# Nanobody swaps against a Planctomycetota plasmid stabilization system protein

Target sequence: MNYQVRVLAKARRDLESILRYIALKSPAGAARLLGRFQAEMKRLEREPYASAVAPEADEVGEEVRHALFRTRAGRTYRAIFVIVGEEVRILRVRGSGQPPVRDWELKE

Starting nanobody: QVKLEESGGGLVQAGRSLRLSCAASEHLSDEWAMGWFRQAPGKERESVAVIISLISAISYADSVKGRFTISRDNAKKTLYLQMNSLKPEDTAVYYCAAQHIFEPRLTSWGQGTQVTVSS

The predicted pose of the binder on its target:
């Protein structure tokens, strides 16, 4: 079964901000991180349940998961998502070590 | 659906230059990656040059670095490939492609334009 992965508006803005920040110093580094994110989107089309339940799930009361991606020398990032029917909806993107996303930050 | 149309191919002598153009049917935002790919007879299609405007990233295949330049003119909705110091090994069908970085299923390819470099 293949899922349709959708990157929602807040997640697009999160990732754009991260990528633009990295690109100020290293456009190549930003391109590599984007490639890692795209590889995770492709994996989520097939195996979204292989991603662990995110810490955010406790506060939100929903099965929120996260997919991790990183560059070799860089910080790990978390794509925070839910599965709704045959869709994987990426809600937010955060750097590893940031506080859990609050429930109001997941609303669109 | 975004449509892409290449032009500017042809037969040229080695050492000369060509400029390929790729016209898009609509404006493509910075969230689109655009690039040039090529396929020689009997070979796999390979990436030649890619531009991602969102992050000001440009990459080239090692075989074309220093000779080819990719650029994008948003006002004309056109992607260019300036090909200098052409070699017979550059002979291929050249394809323009565009892909949305957050929706990779939104991918468009042109029909291709033949570039033939004679000795």
């Amino acid at each position: 079964m293949n899922y349709q992965v959708r990157v929602l508006a807040k997640a697009r803005r999160d990732l754009e901000s991260i990528l633009r920040y990295i690109a100020l110093k290293s456009p190549a580094g930003a391109a590599r991180l984007l490639g890692r994110f795209q590889a995770e989107m492709k994996r989520l089309e097939r195996e979204p349940y292989a991603s662990a339940v995110a810490p955010e799930a406790d506060e939100v009361g929903e099965e929120v998961r996260h997919a991790l991606f990183r560059t070799r020398a860089g910080r790990t990032y978390r794509a925070i998502f839910v599965i709704v029917g045959e869709e994987v909806r990426i809600l937010r993107v955060r750097g590893s070590g940031q506080p859990p996303v609050r429930d109001w930050e997941l609303k669109e | 659906q975004v449509k892409l149309e290449e032009s500017g191919g042809g037969l040229v002598q080695a050492g000369r230059s060509l400029r390929l153009s790729c016209a898009a049917s609509e404006h493509l935002s910075d969230e689109w990656a655009m690039g040039w790919f090529r396929q020689a007879p009997g070979k796999e299609r390979e990436s030649v040059a890619v531009i991602i405007s969102l992050i000001s990233a440009i990459s080239y295949a090692d075989s074309v670095k220093g000779r080819f330049t990719i650029s994008r003119d948003n006002a004309k909705k056109t992607l260019y490939l300036q090909m200098n110091s052409l070699k017979p090994e550059d002979t291929a069908v050249y394809y323009c492609a565009a892909q949305h970085i957050f929706e990779p299923r939104l991918t468009s390819w042109g029909q291709g334009t033949q570039v033939t470099v004679s000795s």

The site was mostly helical. The nanobody's CDR2 lay against target residues from Glu16 to Ala31, while CDR3 met target Val7, Leu15, Leu34, Gln38 and Met41. Salt bridges reached target Arg12 and Glu45. Numbering is sequential along each chain, and every swap was in the nanobody. All structures and binding effects were predictions, so experiments might show otherwise.

Trial 1. Leucine in place of Ala57, with threonine in place of Ile101, was predicted to be unfavorable for binding. Position 57 still met target Pro27, and 101 kept target Leu34 and Gln38, so the contacts left the loss unexplained.

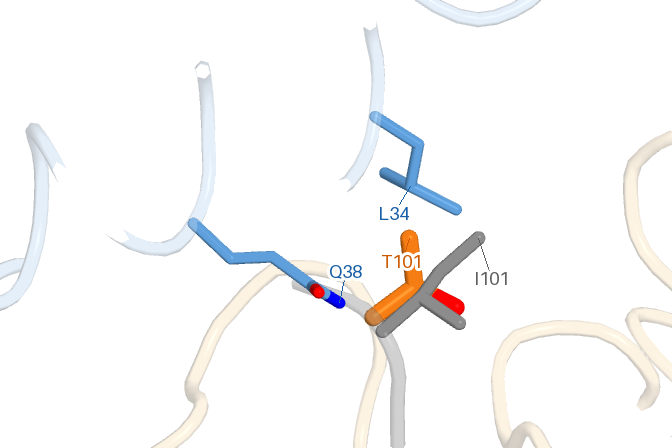
Threonine (orange) in place of Ile101 (gray), with target Leu34 and Gln38 (blue). Here and below, any dashes link polar atoms that lie close in one sampled model; the text follows the consensus of the predictions, so the two can differ.

Trial 2. Applied to the starting design, leucines in place of Glu31 and Phe102 were predicted to be highly detrimental. Glu31 had formed a salt bridge with target Arg12, and Phe102 had nestled against target Val7, Arg12 and Leu15. Leucine offered neither charge nor ring, and the variant could not be placed reliably.

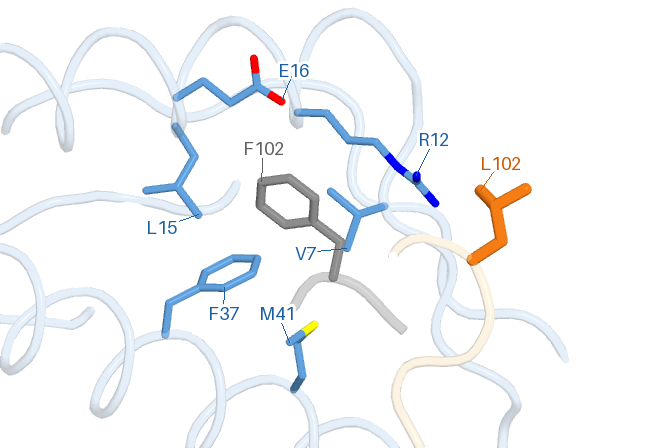
Leucine in place of Phe102, overlaid on the earlier pose near target Val7, Arg12 and Leu15.

Trial 3. With isoleucine in place of Leu54 and leucine in place of Phe102, predicted affinity fell sharply. Leu54 had rested on target Glu16; the new binding position was uncertain. Suspicion fell on the swap shared with trial 2.

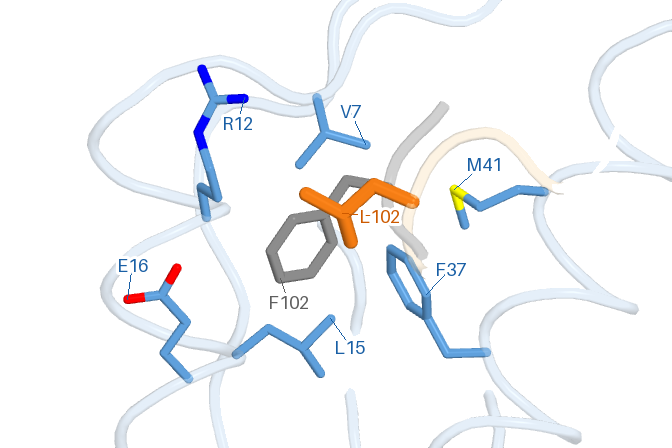
Leucine in place of Phe102, with target Val7, Leu15 and Phe37.

Trial 4. With alanines in place of Phe102 and Pro104, modelled binding went far down. Trimming both rings probably removed nonpolar surface facing target Val7, Leu15 and Met41, though no dependable pose emerged.

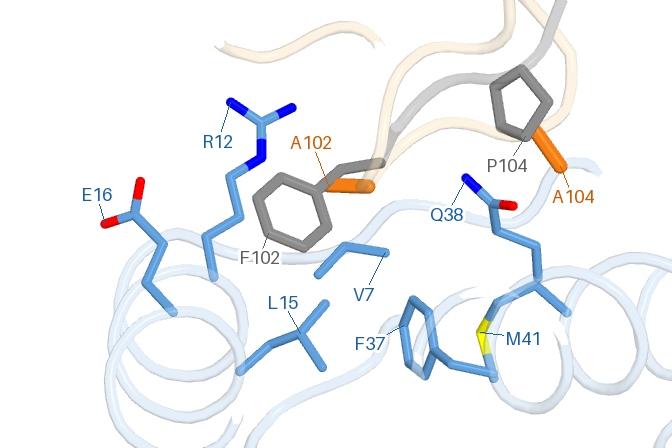
Alanines in place of Phe102 and Pro104, with target Leu15 and Met41.

Trial 5. The computed outcome of histidine in place of Leu54 and leucine in place of Phe102 was a greatly destabilized complex. The interface was again unresolved. Leu102 had now fared badly with three different partners, suggesting that hydrophobicity could not substitute for a flat aromatic ring.

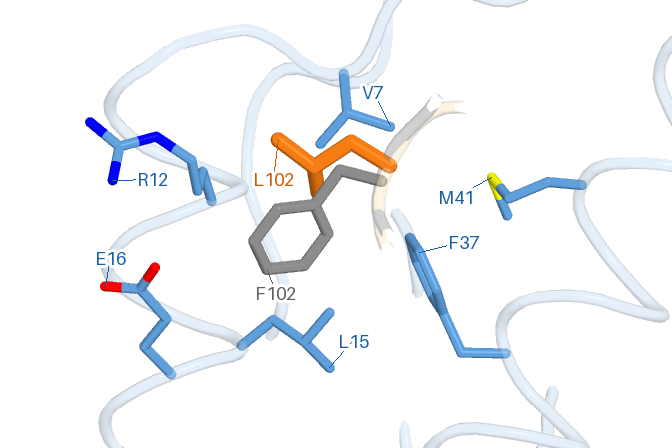
Leucine in place of Phe102, with target Arg12, Leu15 and Glu16.

Trial 6. Leucine in place of Ile101, with glutamine in place of Glu103, was predicted to be roughly neutral. Leu101 kept target Leu34 and Gln38. Gln103 lost the salt bridge to target Arg12, perhaps offset by one between binder Asp30 and target Arg20. Neither swap was retained.

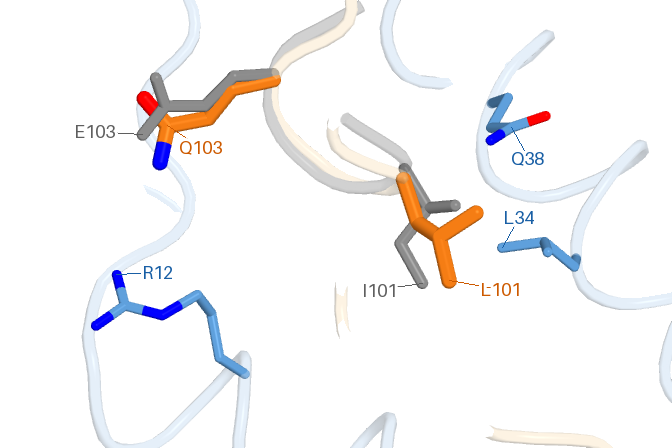
Leucine and glutamine in place of Ile101 and Glu103, with target Arg12, Leu34 and Gln38.

Trial 7. Applied to the starting design, valine in place of Ile101 and tyrosine in place of Arg105 were predicted to be about neutral. Val101 preserved its contacts. Tyr105 gave up the salt bridge to target Glu45 and only grazed target Gln4, suggesting that bridge was dispensable. The start remained the best design so far.

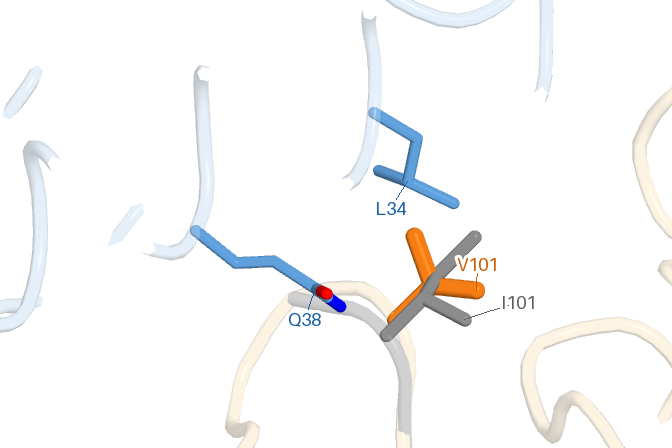
Valine in place of Ile101, with target Leu34 and Gln38.

Trial 8. With valine in place of Ala33 and serine in place of Ala57, predicted affinity rose. Position 33 had no lasting target contact before or after, and Ser57 only brushed target Pro27 and Ala31. Binder Phe102 gained target Phe37 while binder Pro104 lost target Met41, so the benefit may have been indirect. Both swaps were carried forward.

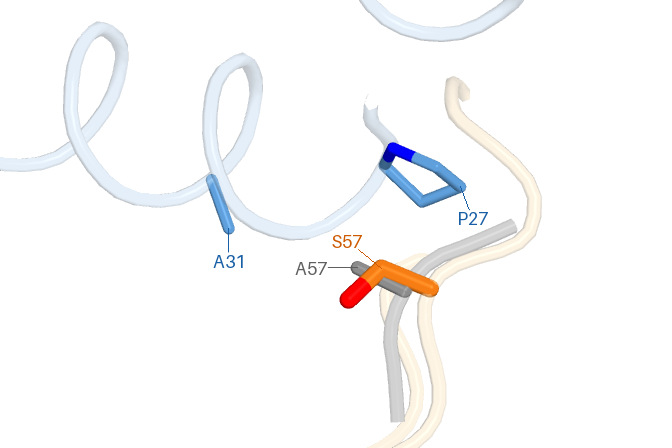
Serine in place of Ala57, with target Pro27 and Ala31.

Trial 9. With serine in place of Phe102 and aspartate in place of Glu103, modelled binding dropped steeply. Neither shorter side chain engaged the target steadily, and the nanobody shifted. Since position 103 had tolerated losing its salt bridge in trial 6, the missing ring was the likelier cause.

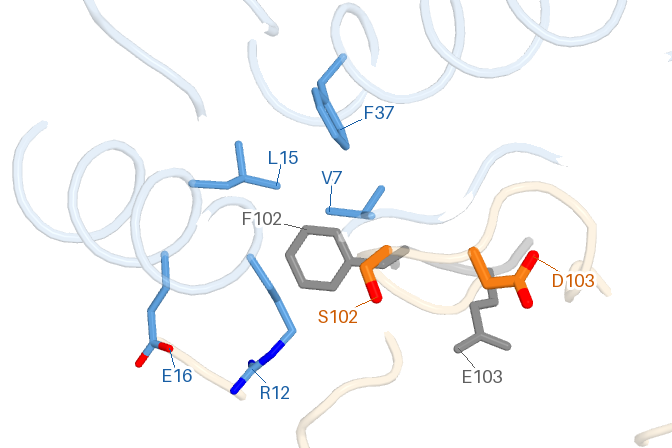
Serine and aspartate in place of Phe102 and Glu103, with target Arg12, Leu15 and Phe37.

Trial 10. The computed outcome of glutamate in place of His100 and serine in place of Ile101 was a much less stable complex. Glu100 turned a faint contact with target Arg12 into a salt bridge, and Ser101 still reached target Leu34 and Gln38. The contacts offered no clear cause, although polar serine may have covered the leucine poorly.

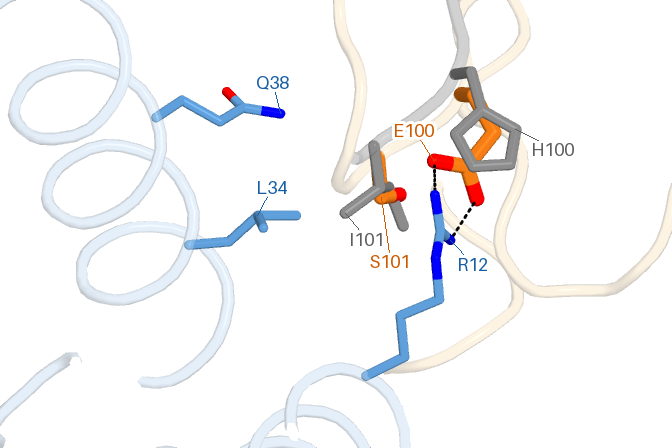
Glutamate and serine in place of His100 and Ile101, with target Arg12, Leu34 and Gln38.

Trial 11. Leucine in place of Ile52, with isoleucine in place of Leu54, was predicted to be unfavorable. Leu52 added target Ala31, and Ile54 added a backbone hydrogen bond to target Arg20, while binder Phe102 lost target Glu16. These mixed changes did not explain the decline.

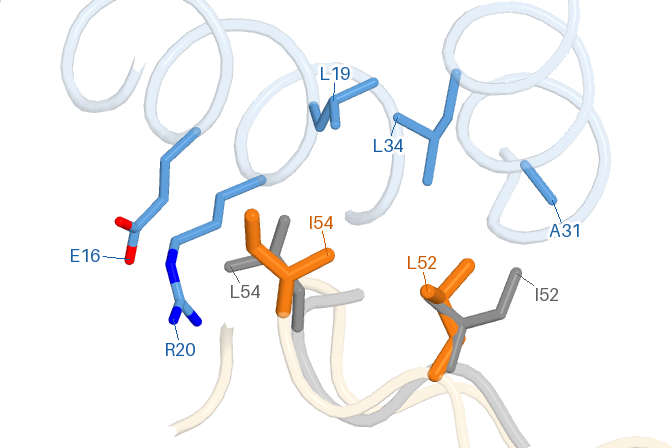
Leucine and isoleucine in place of Ile52 and Leu54, with target Glu16, Arg20, Ala31 and Leu34.

Trial 12. Applied to the best design so far, phenylalanine in place of Ile55 and serine in place of Ile101 were predicted to be severely detrimental. Ile55 had fitted among target Leu19, Ala23, Ala30 and Ala31. In a different pose, Phe55 faced target Arg12, Leu15, Glu16 and Leu19, and Ser101 lost the backbone hydrogen bond to target Gln38. The ring was possibly too bulky for the original niche.

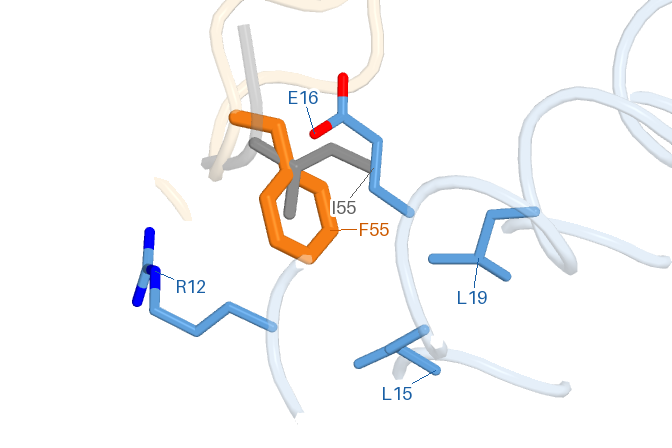
Phenylalanine in place of Ile55 near target Leu15 and Leu19, with the old binder overlaid on the new pose.

Trial 13. With valine in place of Ile55 and tyrosine in place of Phe102, predicted affinity rose. Tyr102 kept a ring against target Val7, Arg12 and Leu15 and added a hydrogen bond to that arginine's backbone. The pose shifted: Val55 met target Leu19 and Arg20, binder Leu54 gained a backbone hydrogen bond to target Arg20, and binder Ile52 and Ser59 gained target Ala30 and Pro27, respectively. Either swap could have helped, and both were carried forward.

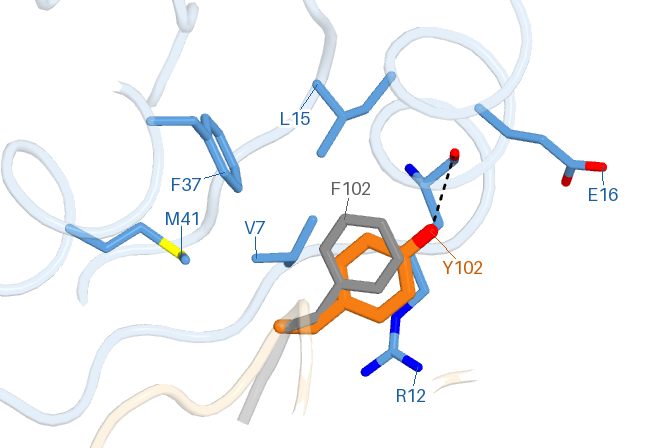
Tyrosine in place of Phe102, with target Val7, Arg12 and Leu15.

Trial 14. With threonines in place of Ile58 and Ser59, modelled binding went far down. Position 58 still skimmed target Pro27, but Thr59 lost that proline and kept only target Ala28. Binder Ile52 lost packing and Leu54 its hydrogen bond, suggesting that CDR2 had been unseated.

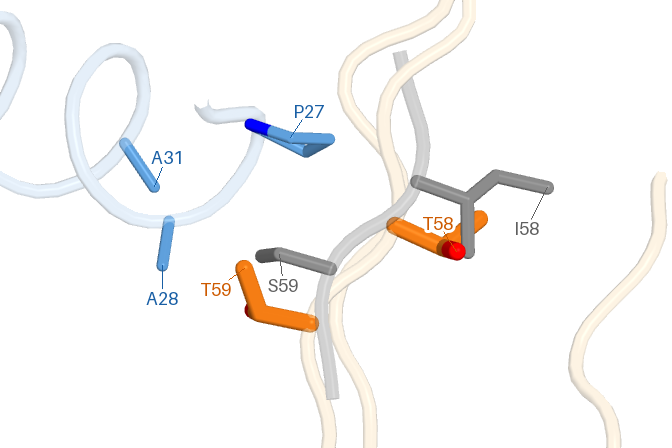
Threonines in place of Ile58 and Ser59, with target Pro27, Ala28 and Ala31.

Trial 15. The computed outcome of leucine in place of Val55 and threonine in place of Ser57 was strong destabilization. Leu55 traded target Arg20 for Ala30, and Thr57 settled against target Pro27, while binder Ser59 lost target Pro27 and Ala28. The larger side chains may have displaced their neighbors.

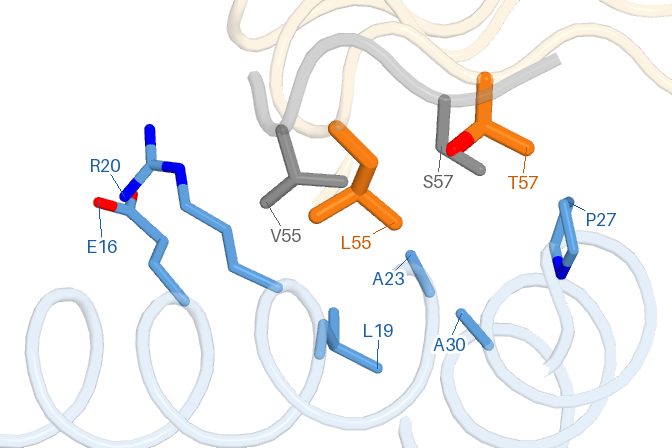
Leucine and threonine in place of Val55 and Ser57, with target Leu19, Pro27 and Ala30.

Trial 16. Glycine in place of Ser57, with leucine in place of Ile58, was predicted to be very unfavorable. Both positions lost their light touch on target Pro27, the pose moved, and binder Ile52 left target Ala30, Ala31 and Leu34. Glycine's flexibility may have loosened the loop.

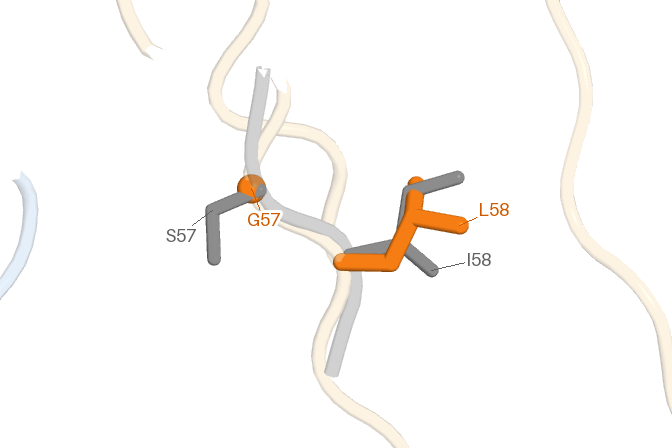
Glycine and leucine in place of Ser57 and Ile58, with the old binder overlaid on the new pose.

The best design overall came from trial 13. It carried Val33, Val55, Ser57 and Tyr102 and was predicted to bind far better than the start.

Final sequence: QVKLEESGGGLVQAGRSLRLSCAASEHLSDEWVMGWFRQAPGKERESVAVIISLVSSISYADSVKGRFTISRDNAKKTLYLQMNSLKPEDTAVYYCAAQHIYEPRLTSWGQGTQVTVSS

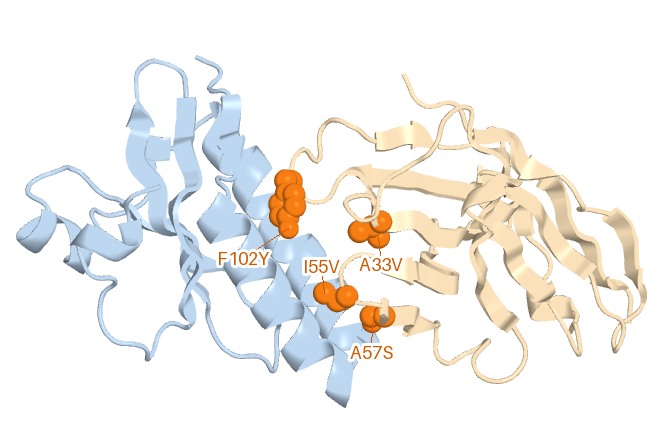
The final complex, with the target pale blue, the nanobody pale orange and side chains changed from the start as orange spheres.

Because swaps came in pairs, the target's preferences at single positions remained inferences. In CDR3, the predictions favored an aromatic residue at 102 against target Val7, Arg12 and Leu15, where tyrosine also supplied a hydrogen bond. At 101 they favored isoleucine, leucine or valine over target Leu34, with a backbone hydrogen bond to target Gln38. Salt bridges from binder positions 103 and 105 appeared expendable.

In CDR2, the predictions favored beta-branched valine or isoleucine at 55 beside target Leu19, and small serine or alanine at 57. They also favored keeping binder Ile52, Leu54, Ile58 and Ser59 along the target's helices. Changes to avoid were a nonaromatic residue at 102, a small polar one at 101, and extra bulk or flexibility at 55 and 57.